# Side-chain replacements in a minibinder against a putative NUDIX hydrolase

The target is a putative NUDIX hydrolase.

Target sequence: MSVKNFVRVIIQNEKGELLVIFEKKWNCWVFPGGKIEPNEAPLEAAKREAFEETNLVIEDLEIVAEKVFSGKNQSCIGYLVKVNRYSGEVKNKELEKIADIKFKQIDYEFAVNRLFYAIEF

Starting binder sequence: GLEFEVEPNVELMLQKKLDGSVRVTLAADKESRSVILPRTKKRTVTLTLSVGSFTFTVVDEDTLRLKTASGKTFLFTFDDDDIFFEVI

Structure prediction before any mutation:
Amino acid sequence: MSVKNFVRVIIQNEKGELLVIFEKKWNCWVFPGGKIEPNEAPLEAAKREAFEETNLVIEDLEIVAEKVFSGKNQSCIGYLVKVNRYSGEVKNKELEKIADIKFKQIDYEFAVNRLFYAIEF
Amino acid sequence: GLEFEVEPNVELMLQKKLDGSVRVTLAADKESRSVILPRTKKRTVTLTLSVGSFTFTVVDEDTLRLKTASGKTFLFTFDDDDIFFEVI
Repeated sequence: MSVKNFVRVIIQNEKGELLVIFEKKWNCWVFPGGKIEPNEAPLEAAKREAFEETNLVIEDLEIVAEKVFSGKNQSCIGYLVKVNRYSGEVKNKELEKIADIKFKQIDYEFAVNRLFYAIEF
Repeated sequence: GLEFEVEPNVELMLQKKLDGSVRVTLAADKESRSVILPRTKKRTVTLTLSVGSFTFTVVDEDTLRLKTASGKTFLFTFDDDDIFFEVI
């Protein structure tokens, strides 16, 4: 049994809203992101996932939180990545997996401190 | 939410909620099942997928047990904003 680390990205627009996606598999809203691939750094995974899911090119990235899901012989690290600059227009590039993409008013402090929490708005 | 493979091709998502409950979702292939479990008292809920039954037991406010379809048992412990697990 292997556990993969994952990233979630915080993309904030000029109104202070955070980008969220609705994943069909989980039937819930999550921040863009996903599993980190072998030989991939967390920030590389953040760029890849943001582009693959939302069409956005993200830059000037900062890991603002790390949360650990620990087992006796293994752990999973979730990285929360703040995006300070992005370009492009939001598009749903994974129609089979993502039902919707929106900017929503979500408290930033909640986002960075509540990685394992449900996103509610 | 935390995503975790509990059996081959069966994934679990655990999401804490502000009211103290936890949302558990199991996904396998193209099907998923979820339930919100209050943690204020002991309770047992079974989610059934095509591959088998998965039974969650709220042991106490900090402890959730999962017995998978193959008989594997996970013990999840909640500590503040963190989640720990053990296969037993």

All complexes described here are computer models, and every binding outcome is a prediction drawn from them rather than a measurement.

## G1V/Q15V

In the starting binder, which is the initial baseline, G1 forms a backbone hydrogen bond with target L115, and strand residue Q15 rests against target A118. Replacing both with valine is predicted to be severely damaging. No reliable bound pose emerges, so the contacts offer no explanation. A branched side chain may obstruct the close backbone approach that glycine allows, but either replacement could be responsible.

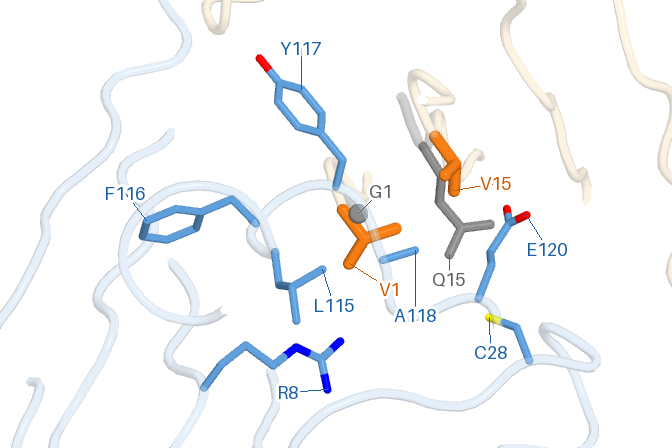
G1V/Q15V near target L115, F116, Y117 and A118, with old side chains in gray, new ones in orange and target residues in blue. Only one of the repeated predictions is pictured each time, with dashes for its possible hydrogen bonds; the text follows the consensus of the predictions, so the two can differ.

## F4Y/R23M

Binder F4 packs against target M1, V3 and F69, while binder R23 hydrogen-bonds to the backbone of target W26 and N27. This design is inferior to the baseline by the score. Y4 keeps F69 and hydrogen-bonds to target Q74, but leaves M1 and V3. Binder M23 only grazes target C28. The new hydroxyl bond probably cannot repay the lost packing and arginine hydrogen bonds.

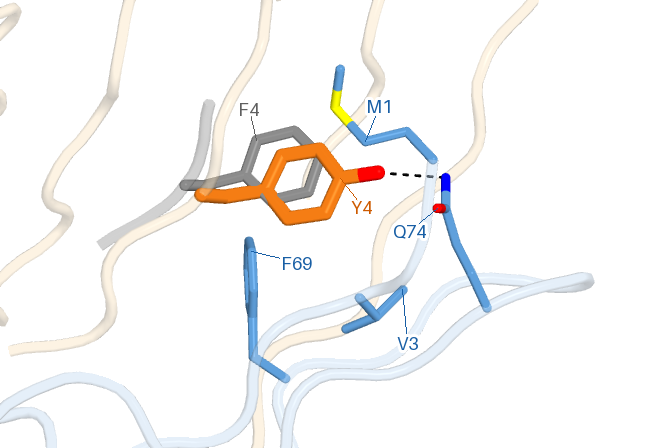
F4Y with target M1, V3, F69 and Q74.

## E3R/F74M

Binder E3 forms a salt bridge with target R8 and packs on target W26, close to the like-charged target E23. Binder F74 touches target M1. By the model, the variant is less likely to bind. R3 pairs with E23 but now faces the positive R8, while M74 retains the M1 contact. Binder F76 and I83 also lose target F69. The R8 pairing may be the more valuable of the two salt bridges.

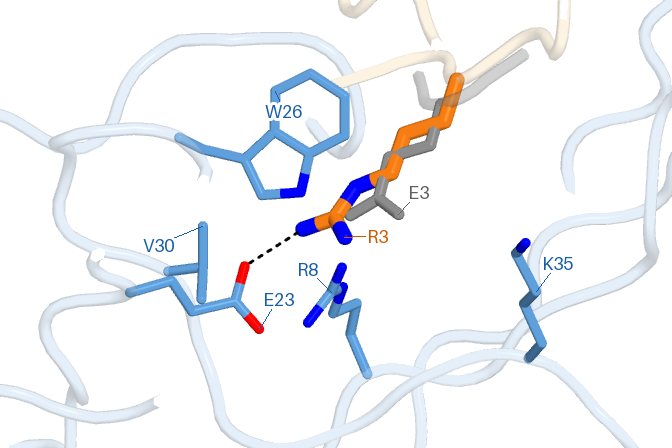
E3R with target R8, E23, W26 and K35.

## S32K/K72L

Binder S32 hydrogen-bonds to the backbone of target K25, and binder K72 only brushes target M1. The pair of replacements is predicted to be damaging. K32 reaches the backbone of target K24 instead and packs on target N27, L72 makes no lasting contact, and binder F4 loses target M1. A short hydrogen-bond donor may fit position 32 better, particularly beside two target lysines.

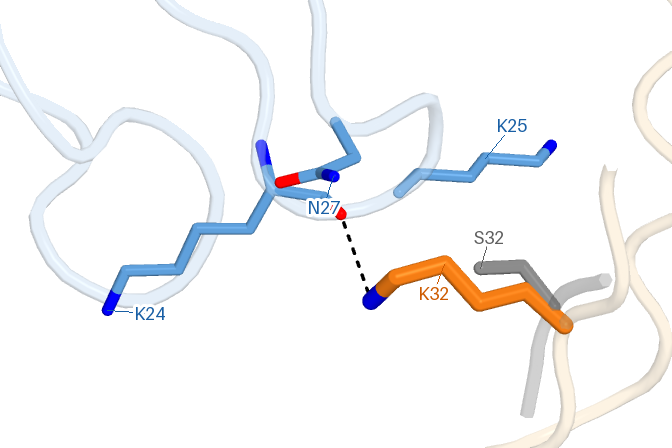
S32K with target K24, K25 and N27.

## G1F/R23F

Phenylalanines replace binder G1, which bonds to the backbone of target L115, and R23, which bonds to that of target W26 and N27. The result is far inferior by the score. F1 keeps its backbone bond and packs on target R8 and V30, while F23 meets target C28 without hydrogen bonding. Binder L2 loses target F116, and binder F4 and F76 lose target F69, suggesting that the added bulk unsettles the hydrophobic contacts.

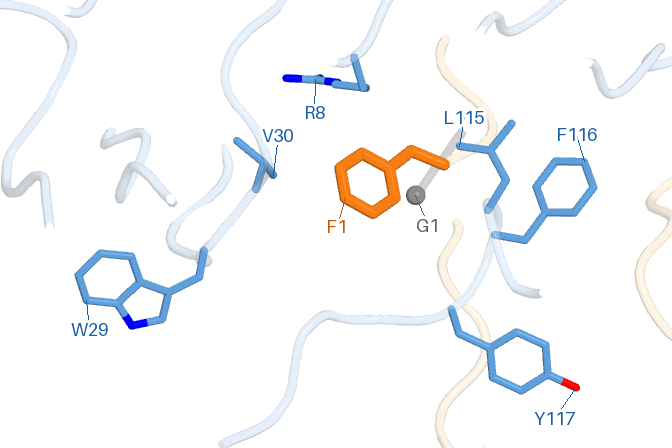
G1F with target R8, V30, L115 and F116.

## G1M/K17Q

Binder G1 pairs with the backbone of target L115, and binder K17 forms a salt bridge with target E120. The model rates this design less likely to bind. The new methionine keeps the backbone bond and touches target V30, but neutral Q17 gives up the salt bridge. As with G1F/R23F, binder F4 and F76 lose target F69, so crowding at position 1 may compound the loss of charge.

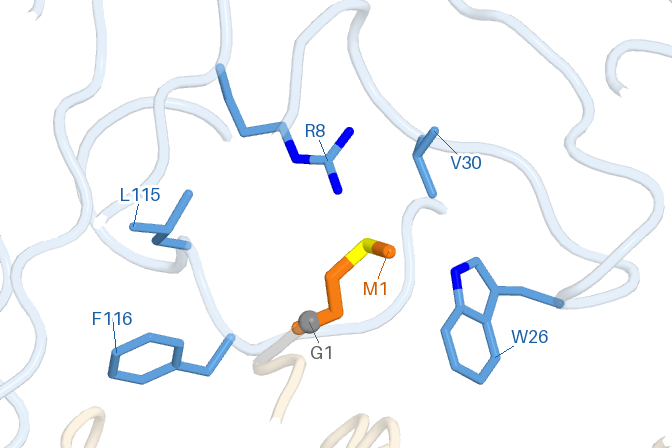
G1M with target R8, V30, L115 and F116.

## L2V/F85W

Binder L2 packs on target F6, F69 and F116. Binder F85 lies against target F69, S70, G71 and Q74 and forms a backbone hydrogen bond with S70. This combination is superior by the score and becomes the baseline. V2 keeps F69 and F116, while W85 additionally reaches target M1, V3 and S75 and the backbone of target K72. Binder F4 and F76 lose F69, but binder E5 gains hydrogen bonds to target S2. Broader coverage by the indole or a better fit of the smaller valine could explain the gain.

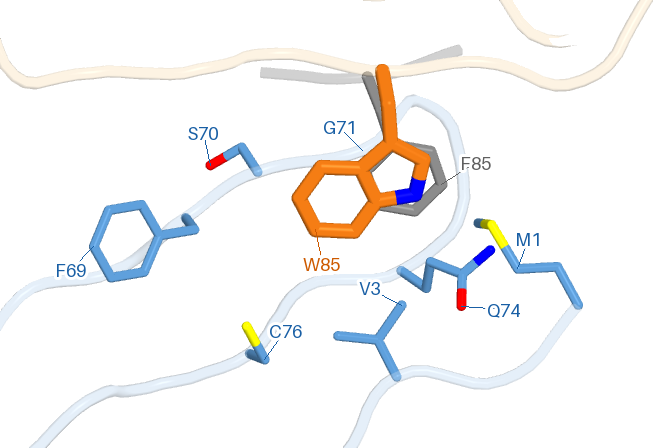
F85W with target M1, V3, F69, S70, G71 and Q74.

## E3D/L12K

In the new baseline, binder E3 pairs with target R8 and both packs on and hydrogen-bonds to target W26, which binder L12 scarcely touches. The model finds the variant much less likely to bind and gives no dependable pose. Aspartate may be too short to serve both R8 and W26, or lysine may disturb the binder's own strand.

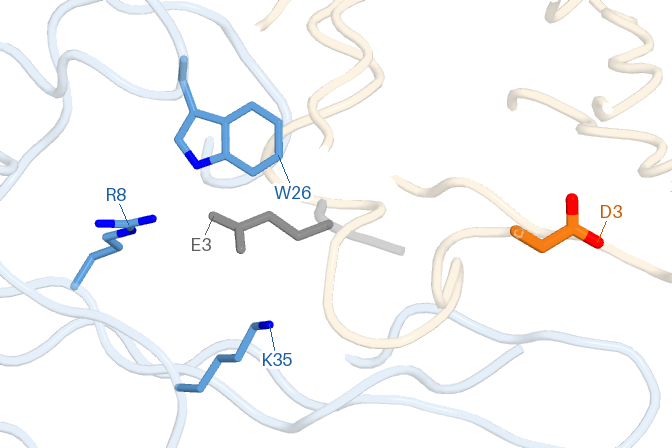
E3D laid onto the baseline pose, with target R8, W26 and K35.

## D80I/I83M

Binder loop residue D80 lightly touches target Y117, and binder I83 packs on target F69 and F116. These replacements are predicted to be tolerated, with little net change, and the baseline stands. The backbone of I80 hydrogen-bonds to Y117, while M83 keeps only F116. Small gains and losses plausibly cancel.

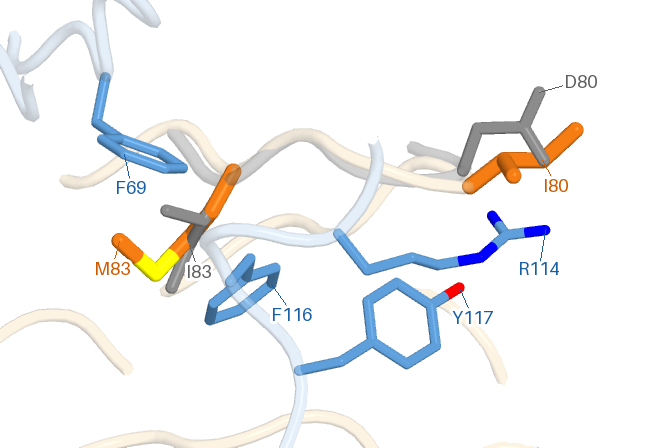
D80I/I83M with target F69, R114, F116 and Y117.

## K16L/F84Y

Binder K16 forms backbone hydrogen bonds with target F116 and A118 and packs on F116 and Y117. Binder F84 lies against target S70, G71 and K72. The pair is predicted to be advantageous and is carried forward into the baseline. L16 retains both backbone bonds and the Y117 packing, while Y84 packs only on S70. Elsewhere, binder G1 gains a backbone bond with Y117, and binder F4 and F76 regain target F69, although a few other contacts lapse. The benefit may therefore come from better seating of the whole binder, and neither replacement can be credited alone.

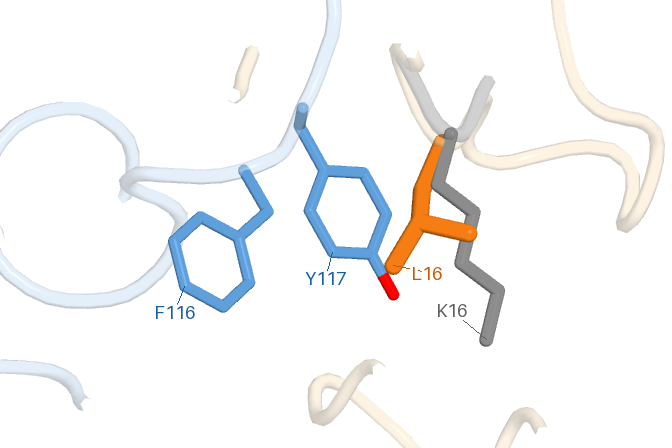
K16L with target F116 and Y117.

## V2M/Q15I

Binder V2 sits against target F69 and F116, and binder Q15 against target A118. By the score, this design falls far below the baseline. M2 keeps only F69, and I15 adds target C28. Binder G1 trades its backbone bonds with target L115 and Y117 for one with F116, suggesting a displaced N-terminus. Q15V also appeared in a much weaker prediction, so β-branching at position 15 may contribute.

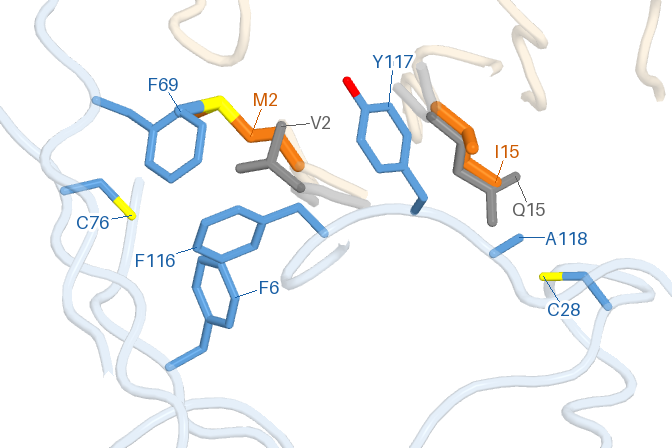
V2M/Q15I with target C28, F69, F116 and A118.

## L14F/R23L

Binder L14 makes marginal contact with target F116, and binder R23 bonds to the backbone of target W26 and N27. The predicted effect is strongly damaging. F14 gains no real packing, L23 cannot supply the hydrogen bonds, and binder G1 detaches from target L115 and Y117. Methionine, phenylalanine and leucine at position 23 all accompany poorer predictions, which points to a need for arginine's donor groups.

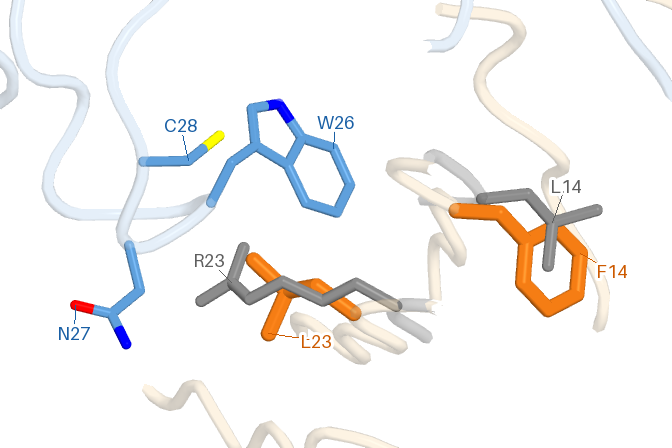
L14F/R23L with target W26, N27 and C28.

## E3N/M13T

Binder E3 engages target R8 and W26, and binder M13 also packs on W26. Binding is much less likely for this variant, by the model. T13 still touches W26, but N3 loses the salt bridge and the hydrogen bond, and binder G1 loses both backbone bonds. Together with E3R and E3D, this suggests that position 3 needs glutamate's length as well as its charge.

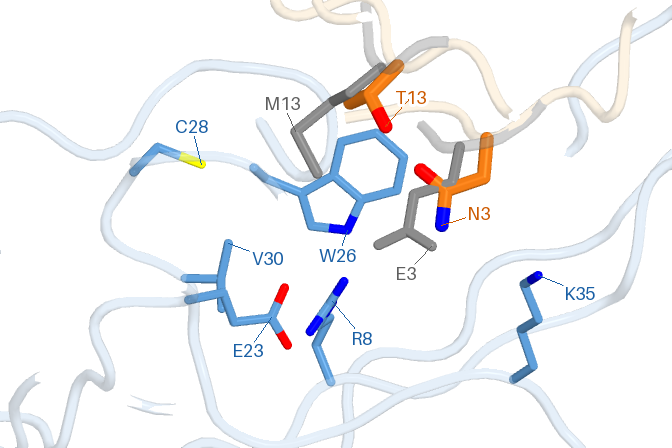
E3N/M13T with target R8, E23, W26 and K35.

## F4V/E11K

Binder F4 covers target M1, V3 and F69, while binder E11 forms salt bridges with target K25 and K35 and packs on target W26. The design is markedly inferior by the score, and no convincing complex forms. Lysine would face two positive charges and valine would cover less hydrophobic surface, either of which could explain the result.

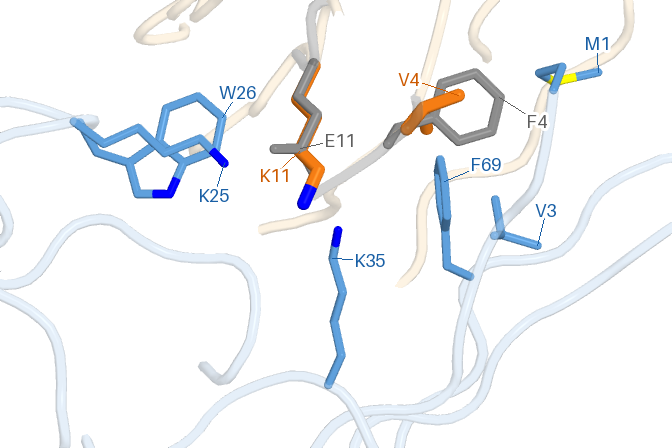
F4V/E11K laid onto the baseline pose, with target M1, V3, K25, K35 and F69.

## K72M/W85F

Binder K72 skims target M1, while binder W85 spans target M1, V3, F69, S70, G71 and Q74. The changes are predicted to be tolerated, scoring about level with the baseline, which is retained. M72 has no persistent contact. F85 loses V3 and the bonds to the backbone of target K72 and Q74, but keeps the rest. Either aromatic ring seems adequate, which cautions against crediting tryptophan alone for the earlier gain.

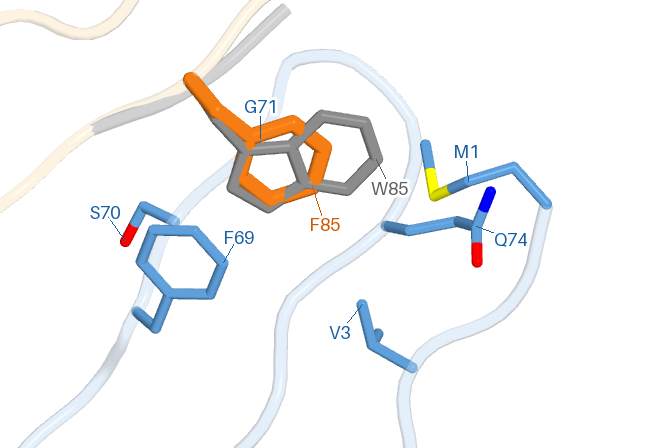
W85F with target M1, V3, F69, S70, G71 and Q74.

## F4Q/S32Q

Glutamines replace binder F4, which packs on target M1, V3 and F69, and S32, which bonds to the backbone of target K25. The variant is inferior by the score. Q4 keeps only F69, Q32 loses the hydrogen bond, and the salt bridge from binder E11 to target K35 disappears. A long polar side chain appears to substitute poorly for both the nonpolar ring and the compact hydroxyl.

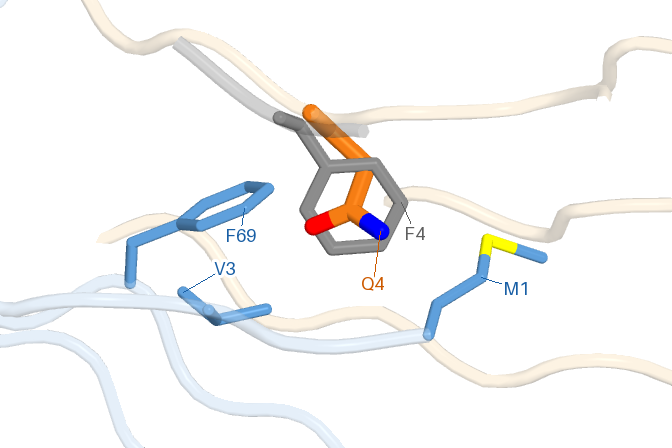
F4Q with target M1, V3 and F69.

## The best design and what the target favors

The best design carries L2V/K16L/F84Y/F85W. It is far superior to the starting binder by the score, and its interface is modeled with confidence.

Final binder sequence: GVEFEVEPNVELMLQLKLDGSVRVTLAADKESRSVILPRTKKRTVTLTLSVGSFTFTVVDEDTLRLKTASGKTFLFTFDDDDIYWEVI

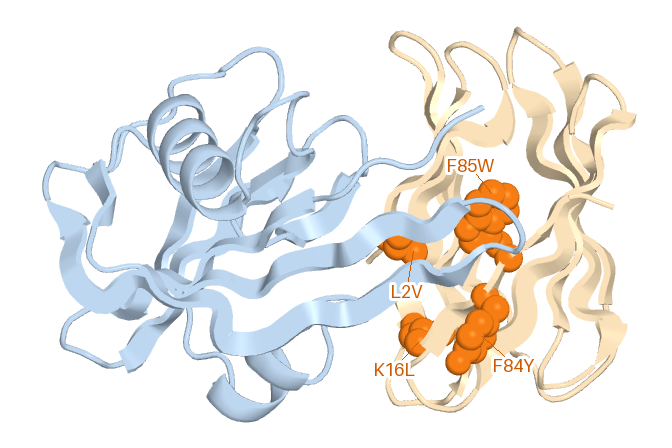
The whole final complex, with the target in pale blue, the binder in pale orange and side chains that differ from the start as orange spheres.

Because replacements were always paired, preferences at single positions are inferences. The predictions favor hydrophobic cover over target M1, V3, F69 and F116, supplied by a compact valine at binder position 2, phenylalanine at 4 and tryptophan or phenylalanine at 85, with support from binder F76 and I83. They also favor intact backbone pairing, from binder G1 and L16 to target L115 through A118, and from binder I83 and W85 to target S70.

Around target W26, the preferred binder residues are glutamate at 3 for target R8, glutamate at 11 for target K25 and K35, and arginine at 23 and serine at 32 for exposed backbone groups. Binder K17, opposite target E120, also appears worth keeping.

The predictions argue against enlarging binder G1, placing β-branched residues at 15, making 23 hydrophobic, lengthening 32, making 4 smaller or more polar, and altering either glutamate. In these models, extra side-chain contacts rarely compensate for disturbed backbone hydrogen bonds or lost charge pairs.